# An antibody Fv against a Porphyromonas DUF4286 protein

The starting design is an antibody Fv modelled against a DUF4286 domain-containing protein from Porphyromonas, its heavy chain on a helix and the following loop, its light chain mainly on the neighbouring strands.

Target: MDKYIYNITFHVSKAVSKEVLEYIKTSLIPIWNGYSHWDTPRLMRVHTPQEDVEAFALQYEVKSIDRLSEFNEHTDKALLLLLDAYPQKVMPFSVLMQEEVWDA

Starting design: VH: EVQLQESGPGLVKPSQSLSLTCTVTGYSITGPYLWNWLRQLPGNKLEWMGYISRNEITDYNPSLKRRISITRDTSKNQFFLQLNSVTTEDTATYYCARQDMLKGYAMDYWGQGTSVTVSS VL: DIQMTQTTSSLSASLGDRVTISCRASQDISGFLNWYQQKPDGTVKLLIYYASKLQSGVPSRFSGSGSGTDYSLTISNLDQDDIATYFCQQSLSFLPTFGGGTKLEIK

Structure prediction before any mutation:
């Protein structure tokens, strides 16, 4: 049961967080849904102690990582559209995760 | 290979303006990066001064924002620092740097630095 | 403003040693921390971004770790080329700030 999750967390200045969240919902997600063999994503608010910052996590289940460089190129291109609109107000961090299974 | 090189006068008198040029080779300044000025004050004190984006959006350190201007010339692949009304406290080594928004806003390429003394 | 503190301003070590350089933020920076190497001639290179990701072309004997407010740069198998001052820098806020640097000397 190997499952890959692409997770990207956005730390966003509170001054623009409503606009950025709306951009993620209406622009970024539709673009990424069109690129990938991904399922419908989860979008979550991340509770964080930092002042003046809000955090959001976007997770996709990824069916295949065979072409990782092509995958990274597509995700980077869409991220740059967001970052260009809000320079130094949106701090993304992405990681590719693989589910670990265990017997309790 | 991306290279950045600072140039400008090494000596400036108090109350005058400091003007520096960063010349970029091996990459266009219209690429999707932020183009930064920083300085190293005495005692290893690195201070971010400001940036200009490919869309000419600027942002400046609040401590400098009344005196600083960052501009660019895409035909020469250069960007510029102007710091007005300098004092001896502006004596520093000045750096230009490229900031990569996809690497957590890390500054992935720096110029060699240029020493500027503000003195009578 | 987020203040970055490197309490050790200098240290000496021998070739082949393993050293750890510490950096503390005045508030949680969620891993948005970068490490830079400044050589004696003043040239600066990025070593680590996002607290633990190695910049392309940087030897694997450099590594970064930490979370929250506490971060470390580890240099294994010290080489003569590692004589430098090492700076941490936070990138969470729109006002980037740097630590005061840690100068490394090889005896």
């Amino acid at each position: 049961m190997d499952k890959y999750i692409y997770n990207i967390t956005f730390h966003v200045s509170k001054a623009v967080s409503k606009e950025v969240l709306e951009y993620i919902k209406t622009s970024l997600i539709p673009i990424w849904n069109g690129y990938s063999h991904w399922d419908t994503p989860r979008l979550m608010r991340v509770h964080t102690p930092q002042e003046d910052v809000e955090a959001f996590a976007l997770q996709y289940e990824v069916k295949s990582i065979d072409r990782l460089s092509e995958f990274n190129e597509h995700t980077d291109k869409a991220l740059l559209l967001l970052l260009d609109a809000y320079p130094q107000k949106v701090m993304p961090f992405s990681v590719l995760m693989q589910e670990e299974v265990w017997d309790a | 290979e991306v290279q950045l090189q600072e140039s400008g006068p090494g000596l400036v008198k108090p109350s005058q303006s400091l003007s520096l040029t960063c010349t970029v080779t091996g990459y266009s300044i219209t690429g999707p990066y932020l183009w930064n000025w920083l300085r190293q004050l005495p005692g290893n004190k690195l201070e971010w001064m400001g940036y200009i984006s490919r869309n000419e959006i600027t942002d400046y350190n609040p401590s400098l924002k009344r005196r600083i201007s960052i501009t660019r010339d895409t035909s020469k692949n250069q960007f510029f620092l102007q710091l007005n009304s300098v004092t001896t406290e502006d004596t520093a080594t000045y750096y230009c740097a490229r900031q990569d928004m996809l690497k957590g806003y890390a500054m992935d390429y720096w110029g060699q630095g240029t020493s500027v003394t503000v003195s009578s | 403003d987020i203040q970055m503190t490197q309490t050790t301003s200098s240290l000496s070590a021998s070739l082949g040693d393993r050293v750890t350089i510490s950096c503390r933020a005045s508030q949680d920076i969620s891993g948005f921390l970068n490490w830079y190497q400044q050589k004696p001639d003043g040239t600066v290179k990025l070593l680590i971004y996002y607290a633990s990701k190695l910049q392309s072309g940087v030897p694997s004997r450099f590594s970064g770790s930490g979370s929250g407010t506490d971060y470390s740069l580890t240099i294994s198998n010290l080489d003569q080329d590692d004589i430098a001052t090492y700076f941490c820098q936070q990138s969470l806020s729109f006002l980037p700030t740097f630590g005061g640097g840690t100068k490394l000397e090889i005896k």

Heavy- and light-chain residues carry the prefixes H: and L:, numbered sequentially along each chain; residues without a prefix are the target's. H:R54 forms a salt bridge with D84, and H:Y105 hydrogen-bonds to the backbone of Q88 and V90. L:F32 lies against H11 and M91, while L:S30 hydrogen-bonds to Q50.

All structures and outcomes here come from computation, not experiment. Each design is built on the best design so far and compared with it.

## The light-chain loops

Do D to W at position L:28 and S to N at L:30 make a weaker binder?

Prediction: not weaker, just about equivalent, and neither is kept. Position L:30 trades its hydrogen bond to Q50 for packing on H11. L:28, which only grazed P49 and Q50, now bonds to Q50 through backbone, perhaps offsetting the loss.

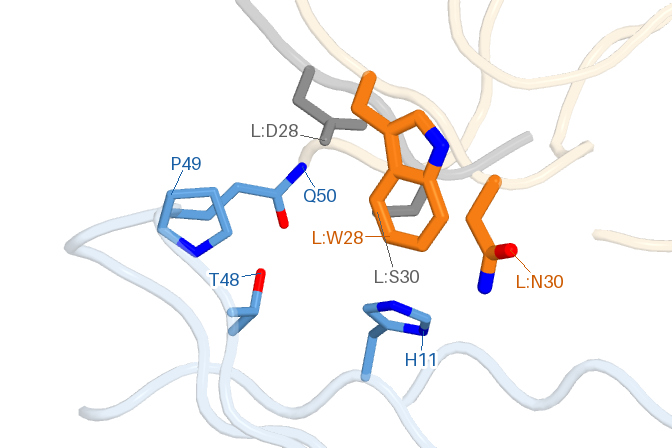
L:D28W and L:S30N near H11, P49 and Q50, with old side chains gray, new ones orange and target residues blue. In every panel, a dashed line is a polar contact in that particular model; the text follows the consensus of the predictions, so the two can differ.

Can D to S at position L:28, with S to Q at L:30, out-bind the starting design?

Prediction: no, it falls short. No reliable pose emerges, so we cannot tell what replaces the serine's hydrogen bond to Q50.

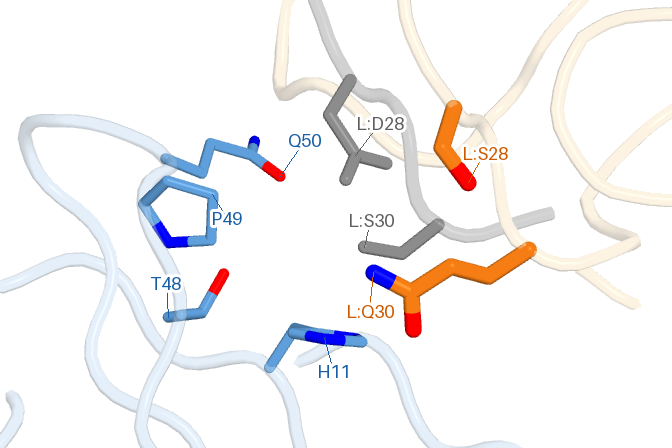
L:D28S and L:S30Q beside H11, P49 and Q50.

Does S to T at position L:91 hurt binding?

Prediction: no, it helps, giving a new best design. Both residues only brush M91, so the contacts do not explain the gain. The added methyl group may steady the loop.

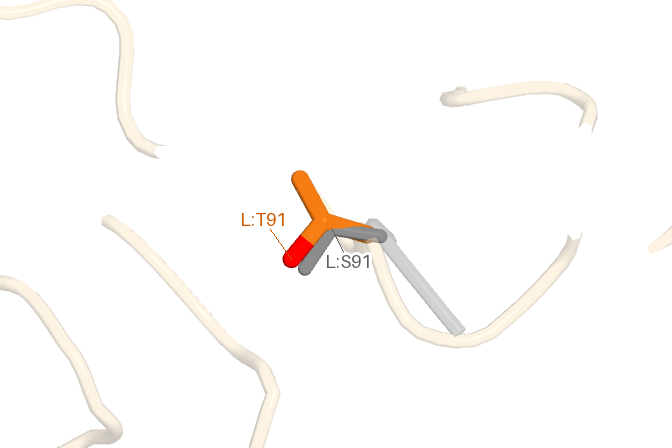
L:S91T, with no target residue near enough to draw.

## Around the target's helix and loop

Do we get a weaker binder from L to Y at position H:34 and F to L at both L:32 and L:94?

Prediction: about equivalent, and the mutations are dropped. The pose changes, however. H:34 leaves P87 to hydrogen-bond with D84 and the L81 backbone. L:32 moves from H11 and M91 to P30 and I31, and L:94 from a patch around Q88 and M91 to I31, K77 and A78. This tie therefore says little about leucine in the original sites.

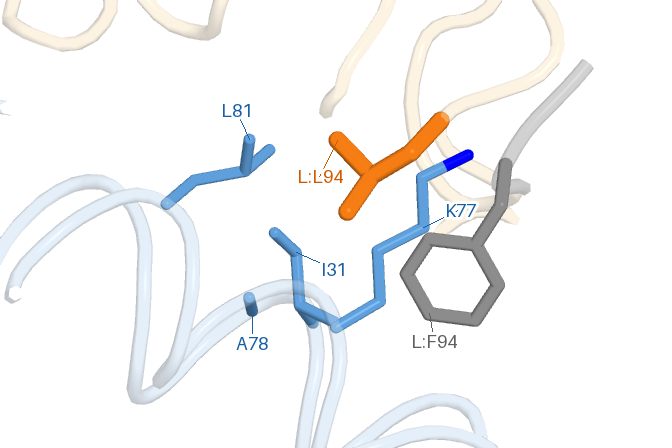
L:F94L near I31, K77, A78 and L81, with the old binder laid onto the new pose.

Can P to D at position H:32, N to T at H:55 and L to I at L:92 beat the best design so far?

Prediction: no, they fall short, with no dependable pose. Previously H:P32 rested on L80, H:N55 grazed D84 and L:L92 met H11. A charge beside the greasy L80 is a plausible culprit, but it is not tested alone.

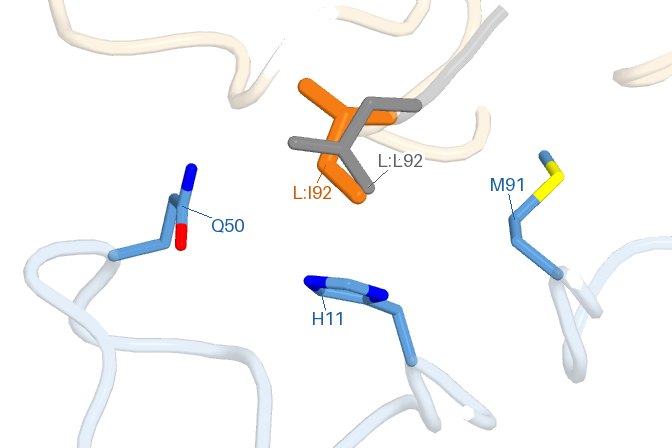
L:L92I beside H11, Q50 and M91.

Does R to N at position H:54 hurt binding?

Prediction: yes, badly, and the pose becomes uncertain. Arginine packs against D84 and pairs with its negative charge. Asparagine is shorter and neutral, so this lone mutation suggests that the salt bridge is an anchor.

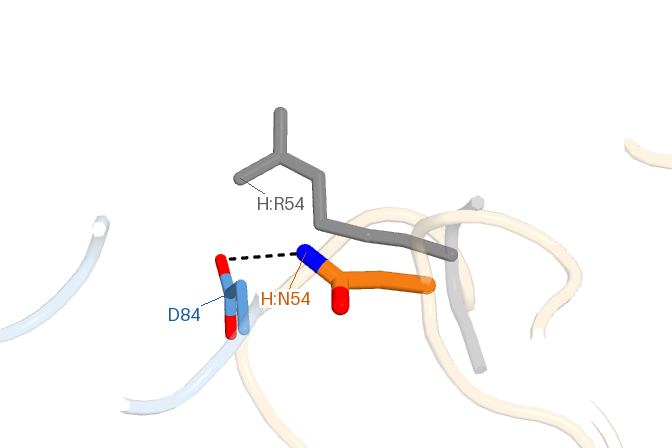
H:R54N beside D84.

Do Y to V at position H:51, I to T at H:57 and L to I at L:92 weaken the binder?

Prediction: it is stronger, in fact, and all three are kept. H:V51 gives up the tyrosine's packing and backbone bond at P87 but still meets Q88. H:T57 stays on P87, and L:I92 touches Q50 as well as H11. Nearby, H:S53 gains P87 and H:N55 bonds to the D84 backbone. Smaller side chains may let this heavy-chain loop settle closer, though the credit cannot be divided.

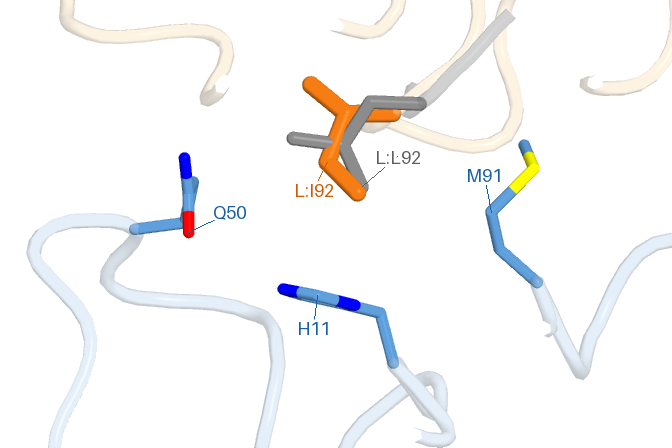
L:L92I with H11, Q50 and M91.

## Facing the target's strands

Can S to V at position L:30, with Y to L at L:50, out-bind the best design so far?

Prediction: no, it falls short. Valine packs on H11 but cannot make the serine's hydrogen bond to Q50. Leucine keeps F93 but loses the tyrosine's bond to the P92 backbone. Nonpolar packing apparently fails to repay these polar contacts.

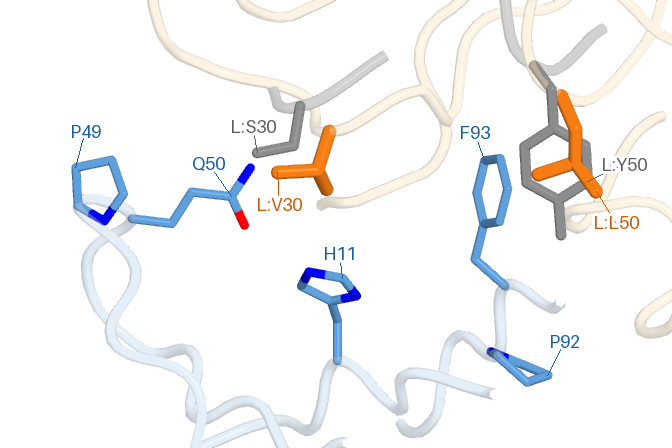
L:S30V and L:Y50L among H11, Q50, P92 and F93.

Does S to Q at position L:30 hurt binding on its own?

Prediction: yes, it hurts. The longer side chain hydrogen-bonds to H11 instead of Q50, and L:D28 loses its packing on P49. Being polar is seemingly not enough: length matters too.

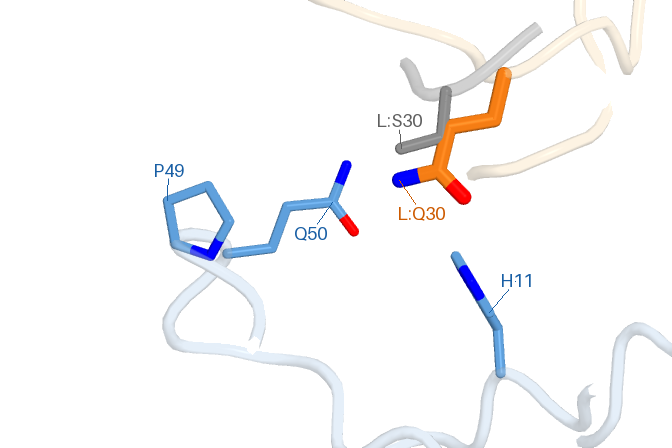
L:S30Q near H11, P49 and Q50.

Does G to Y at position H:104 make a weaker binder?

Prediction: yes, a weaker one. Glycine scarcely reaches M91, whereas tyrosine packs on F93, and H:Q99 gains a hydrogen bond to Q88. L:D28 slips off P49, but the contacts hardly explain the decline. The loop may need glycine's flexibility or small size.

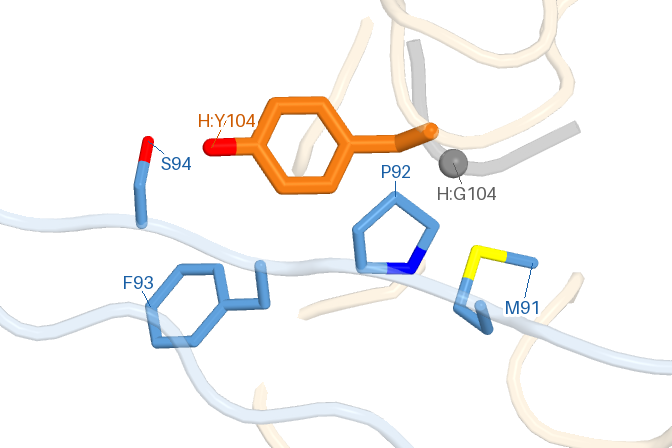
H:G104Y beside M91, P92, F93 and S94.

Can F to L at position L:32 and Y to M at L:50 outdo the best design so far?

Prediction: no, they fall far short, without a trustworthy pose. L:F32 covered H11, M91 and F93, while L:Y50 packed on F93 and bonded to the P92 backbone. Removing both rings probably strips away too much flat packing surface.

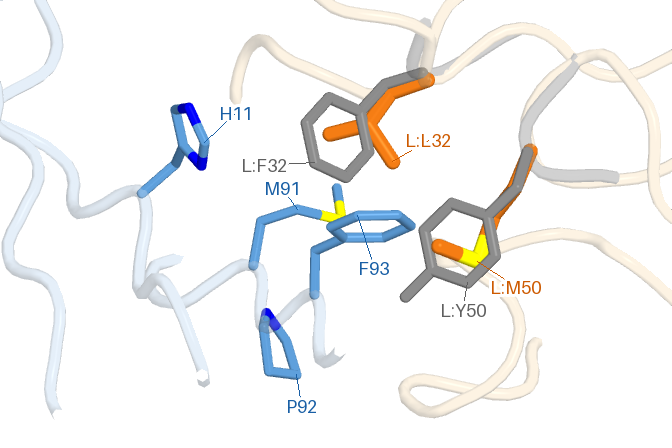
L:F32L and L:Y50M near H11, M91, P92 and F93, with the variant laid onto the earlier design's pose.

Do P to T at position H:32, F to D at L:32 and P to V at L:96 hurt binding?

Prediction: yes, severely, and the model finds no convincing placement. The prolines had packed on L80 and skimmed Q88, respectively. Aspartate puts a charge where a ring met M91 and F93, which is probably costly, although losing two rigid prolines may also matter.

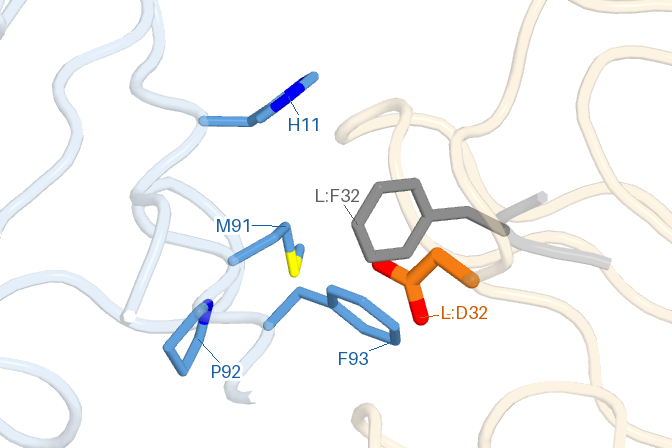
L:F32D with H11, M91, P92 and F93.

## The heavy-chain loops and their light-chain neighbours

Does L to I at position H:34 make a weaker binder?

Prediction: it is stronger, and becomes the best design so far. Leucine packed on Q88, yet isoleucine has no lasting target contact. Instead H:W48 gains Q88, H:N55 packs on D84 and L:F94 reaches H11. The benefit seems to come through the neighbours.

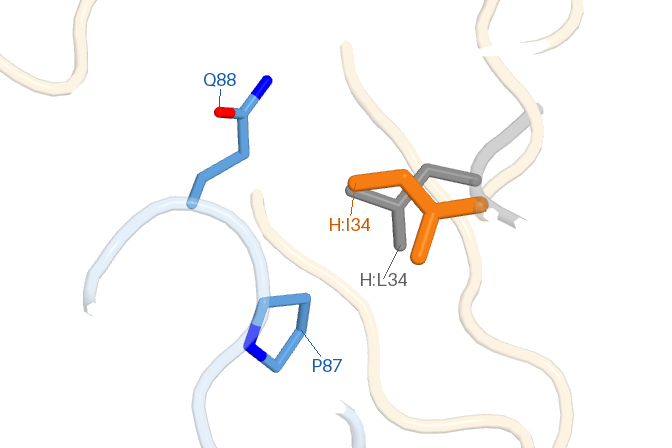
H:L34I near P87 and Q88.

Can S to N at position H:53, N to R at H:55 and D to E at H:59 out-bind that design?

Prediction: yes, and all three carry forward. H:N53 keeps P87 and adds a bond to the D84 backbone. H:R55 exchanges its predecessor's backbone bond for a salt bridge with D84. H:E59 retains Q88 and the salt bridge to K89 while also reaching P87. Matching charges with longer side chains plausibly helps, but no mutation is isolated.

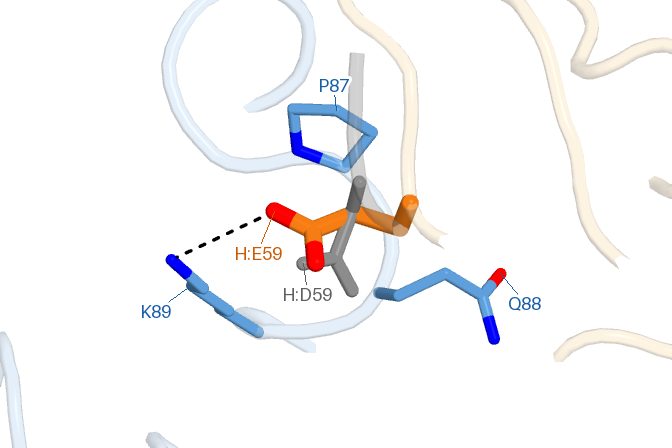
H:D59E beside P87, Q88 and K89.

Do D to E at position L:28 and F to V at L:32 hurt binding?

Prediction: yes, greatly. L:28 loses its packing on P49 and its backbone bond to Q50. The small valine keeps F93 but lets go of H11 and M91, and H:D100 loses a hydrogen bond to H74. The ring again looks important, though two mutations share the result.

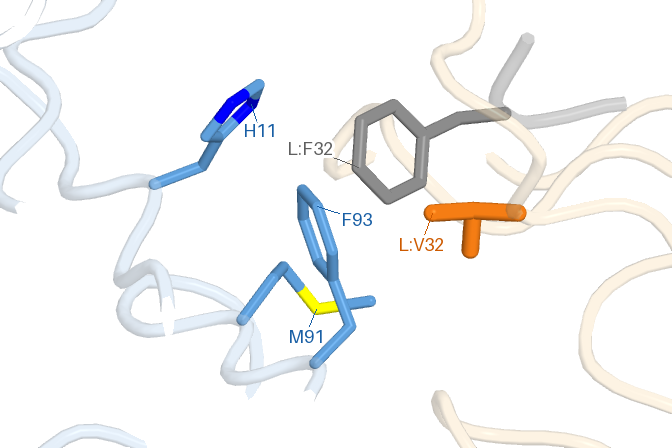
L:F32V near H11, M91 and F93.

Do Y to L at position H:33 and Q to A at H:99 weaken the binder?

Prediction: no, they strengthen it, and both are kept. Tyrosine packed on H74 and glutamine grazed Q88; neither replacement holds a steady target contact. H:M101 takes up packing on P87 as H:I34 leaves it. Trimming may ease crowding, but the contacts give no clear explanation.

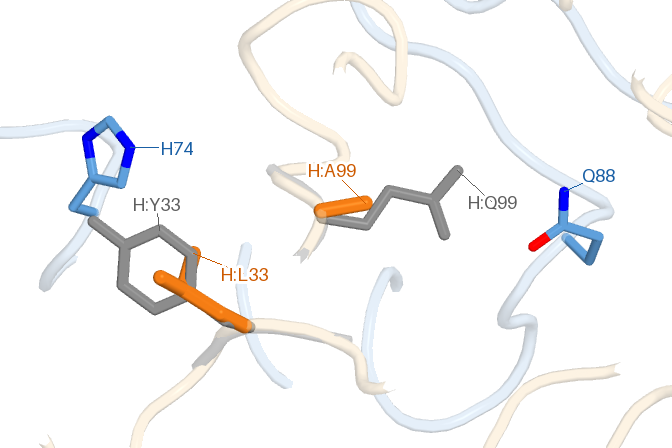
H:Y33L and H:Q99A with H74 and Q88.

Can R to N at position H:55, with P to F at L:96, beat the best design so far?

Prediction: no, it falls far short. The arginine, by now only packing on D84, gives way to a bond with that residue's backbone. Phenylalanine, like proline, merely skims Q88. H:W48 loses Q88, H:N53 its D84 bond and H:E59 its P87 contact. Earlier designs tolerated H:N55, so the bulky ring may be the disturbance, though this remains unproven.

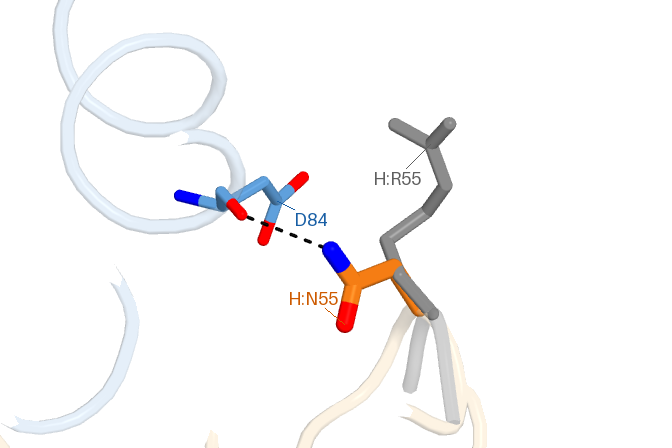
H:R55N beside D84.

## What the target wants

The best design overall is the one that adds H:L33 and H:A99. It has a confident modelled interface and is predicted to bind far better than the start.

Final design: VH: EVQLQESGPGLVKPSQSLSLTCTVTGYSITGPLIWNWLRQLPGNKLEWMGVINRRETTEYNPSLKRRISITRDTSKNQFFLQLNSVTTEDTATYYCARADMLKGYAMDYWGQGTSVTVSS VL: DIQMTQTTSSLSASLGDRVTISCRASQDISGFLNWYQQKPDGTVKLLIYYASKLQSGVPSRFSGSGSGTDYSLTISNLDQDDIATYFCQQTISFLPTFGGGTKLEIK

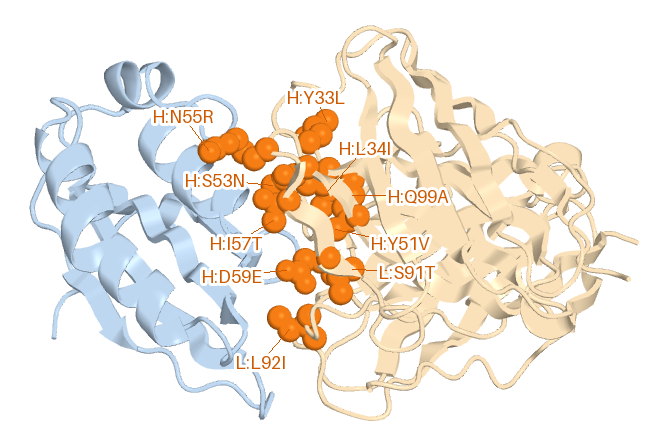
The final complex, with the target pale blue, the binder pale orange and side chains that differ from the start as orange spheres.

The predictions favor complementary charges along the helix and loop: arginine at H:54 for D84, supported by H:N53 and H:R55, and an acidic H:59 for K89. H:Y105 keeps its bonds to the Q88 and V90 backbone, while H:M101 and H:L102 supply nonpolar packing on L83, although these three are never varied.

Over the strands, the predictions favor rings at L:32, L:50 and L:94, covering H11, M91 and F93, with a short polar serine at L:30 for Q50. That case rests on combined mutations for the rings. Modest side chains suit H:33, H:34, H:51, H:57 and H:99, as threonine suits L:91, apparently by helping their neighbours fit.

The mutations to avoid, by these predictions, are those that remove the charge at H:54, shrink or charge L:32, extend L:30 to glutamine, or add bulk at H:104 and possibly L:96.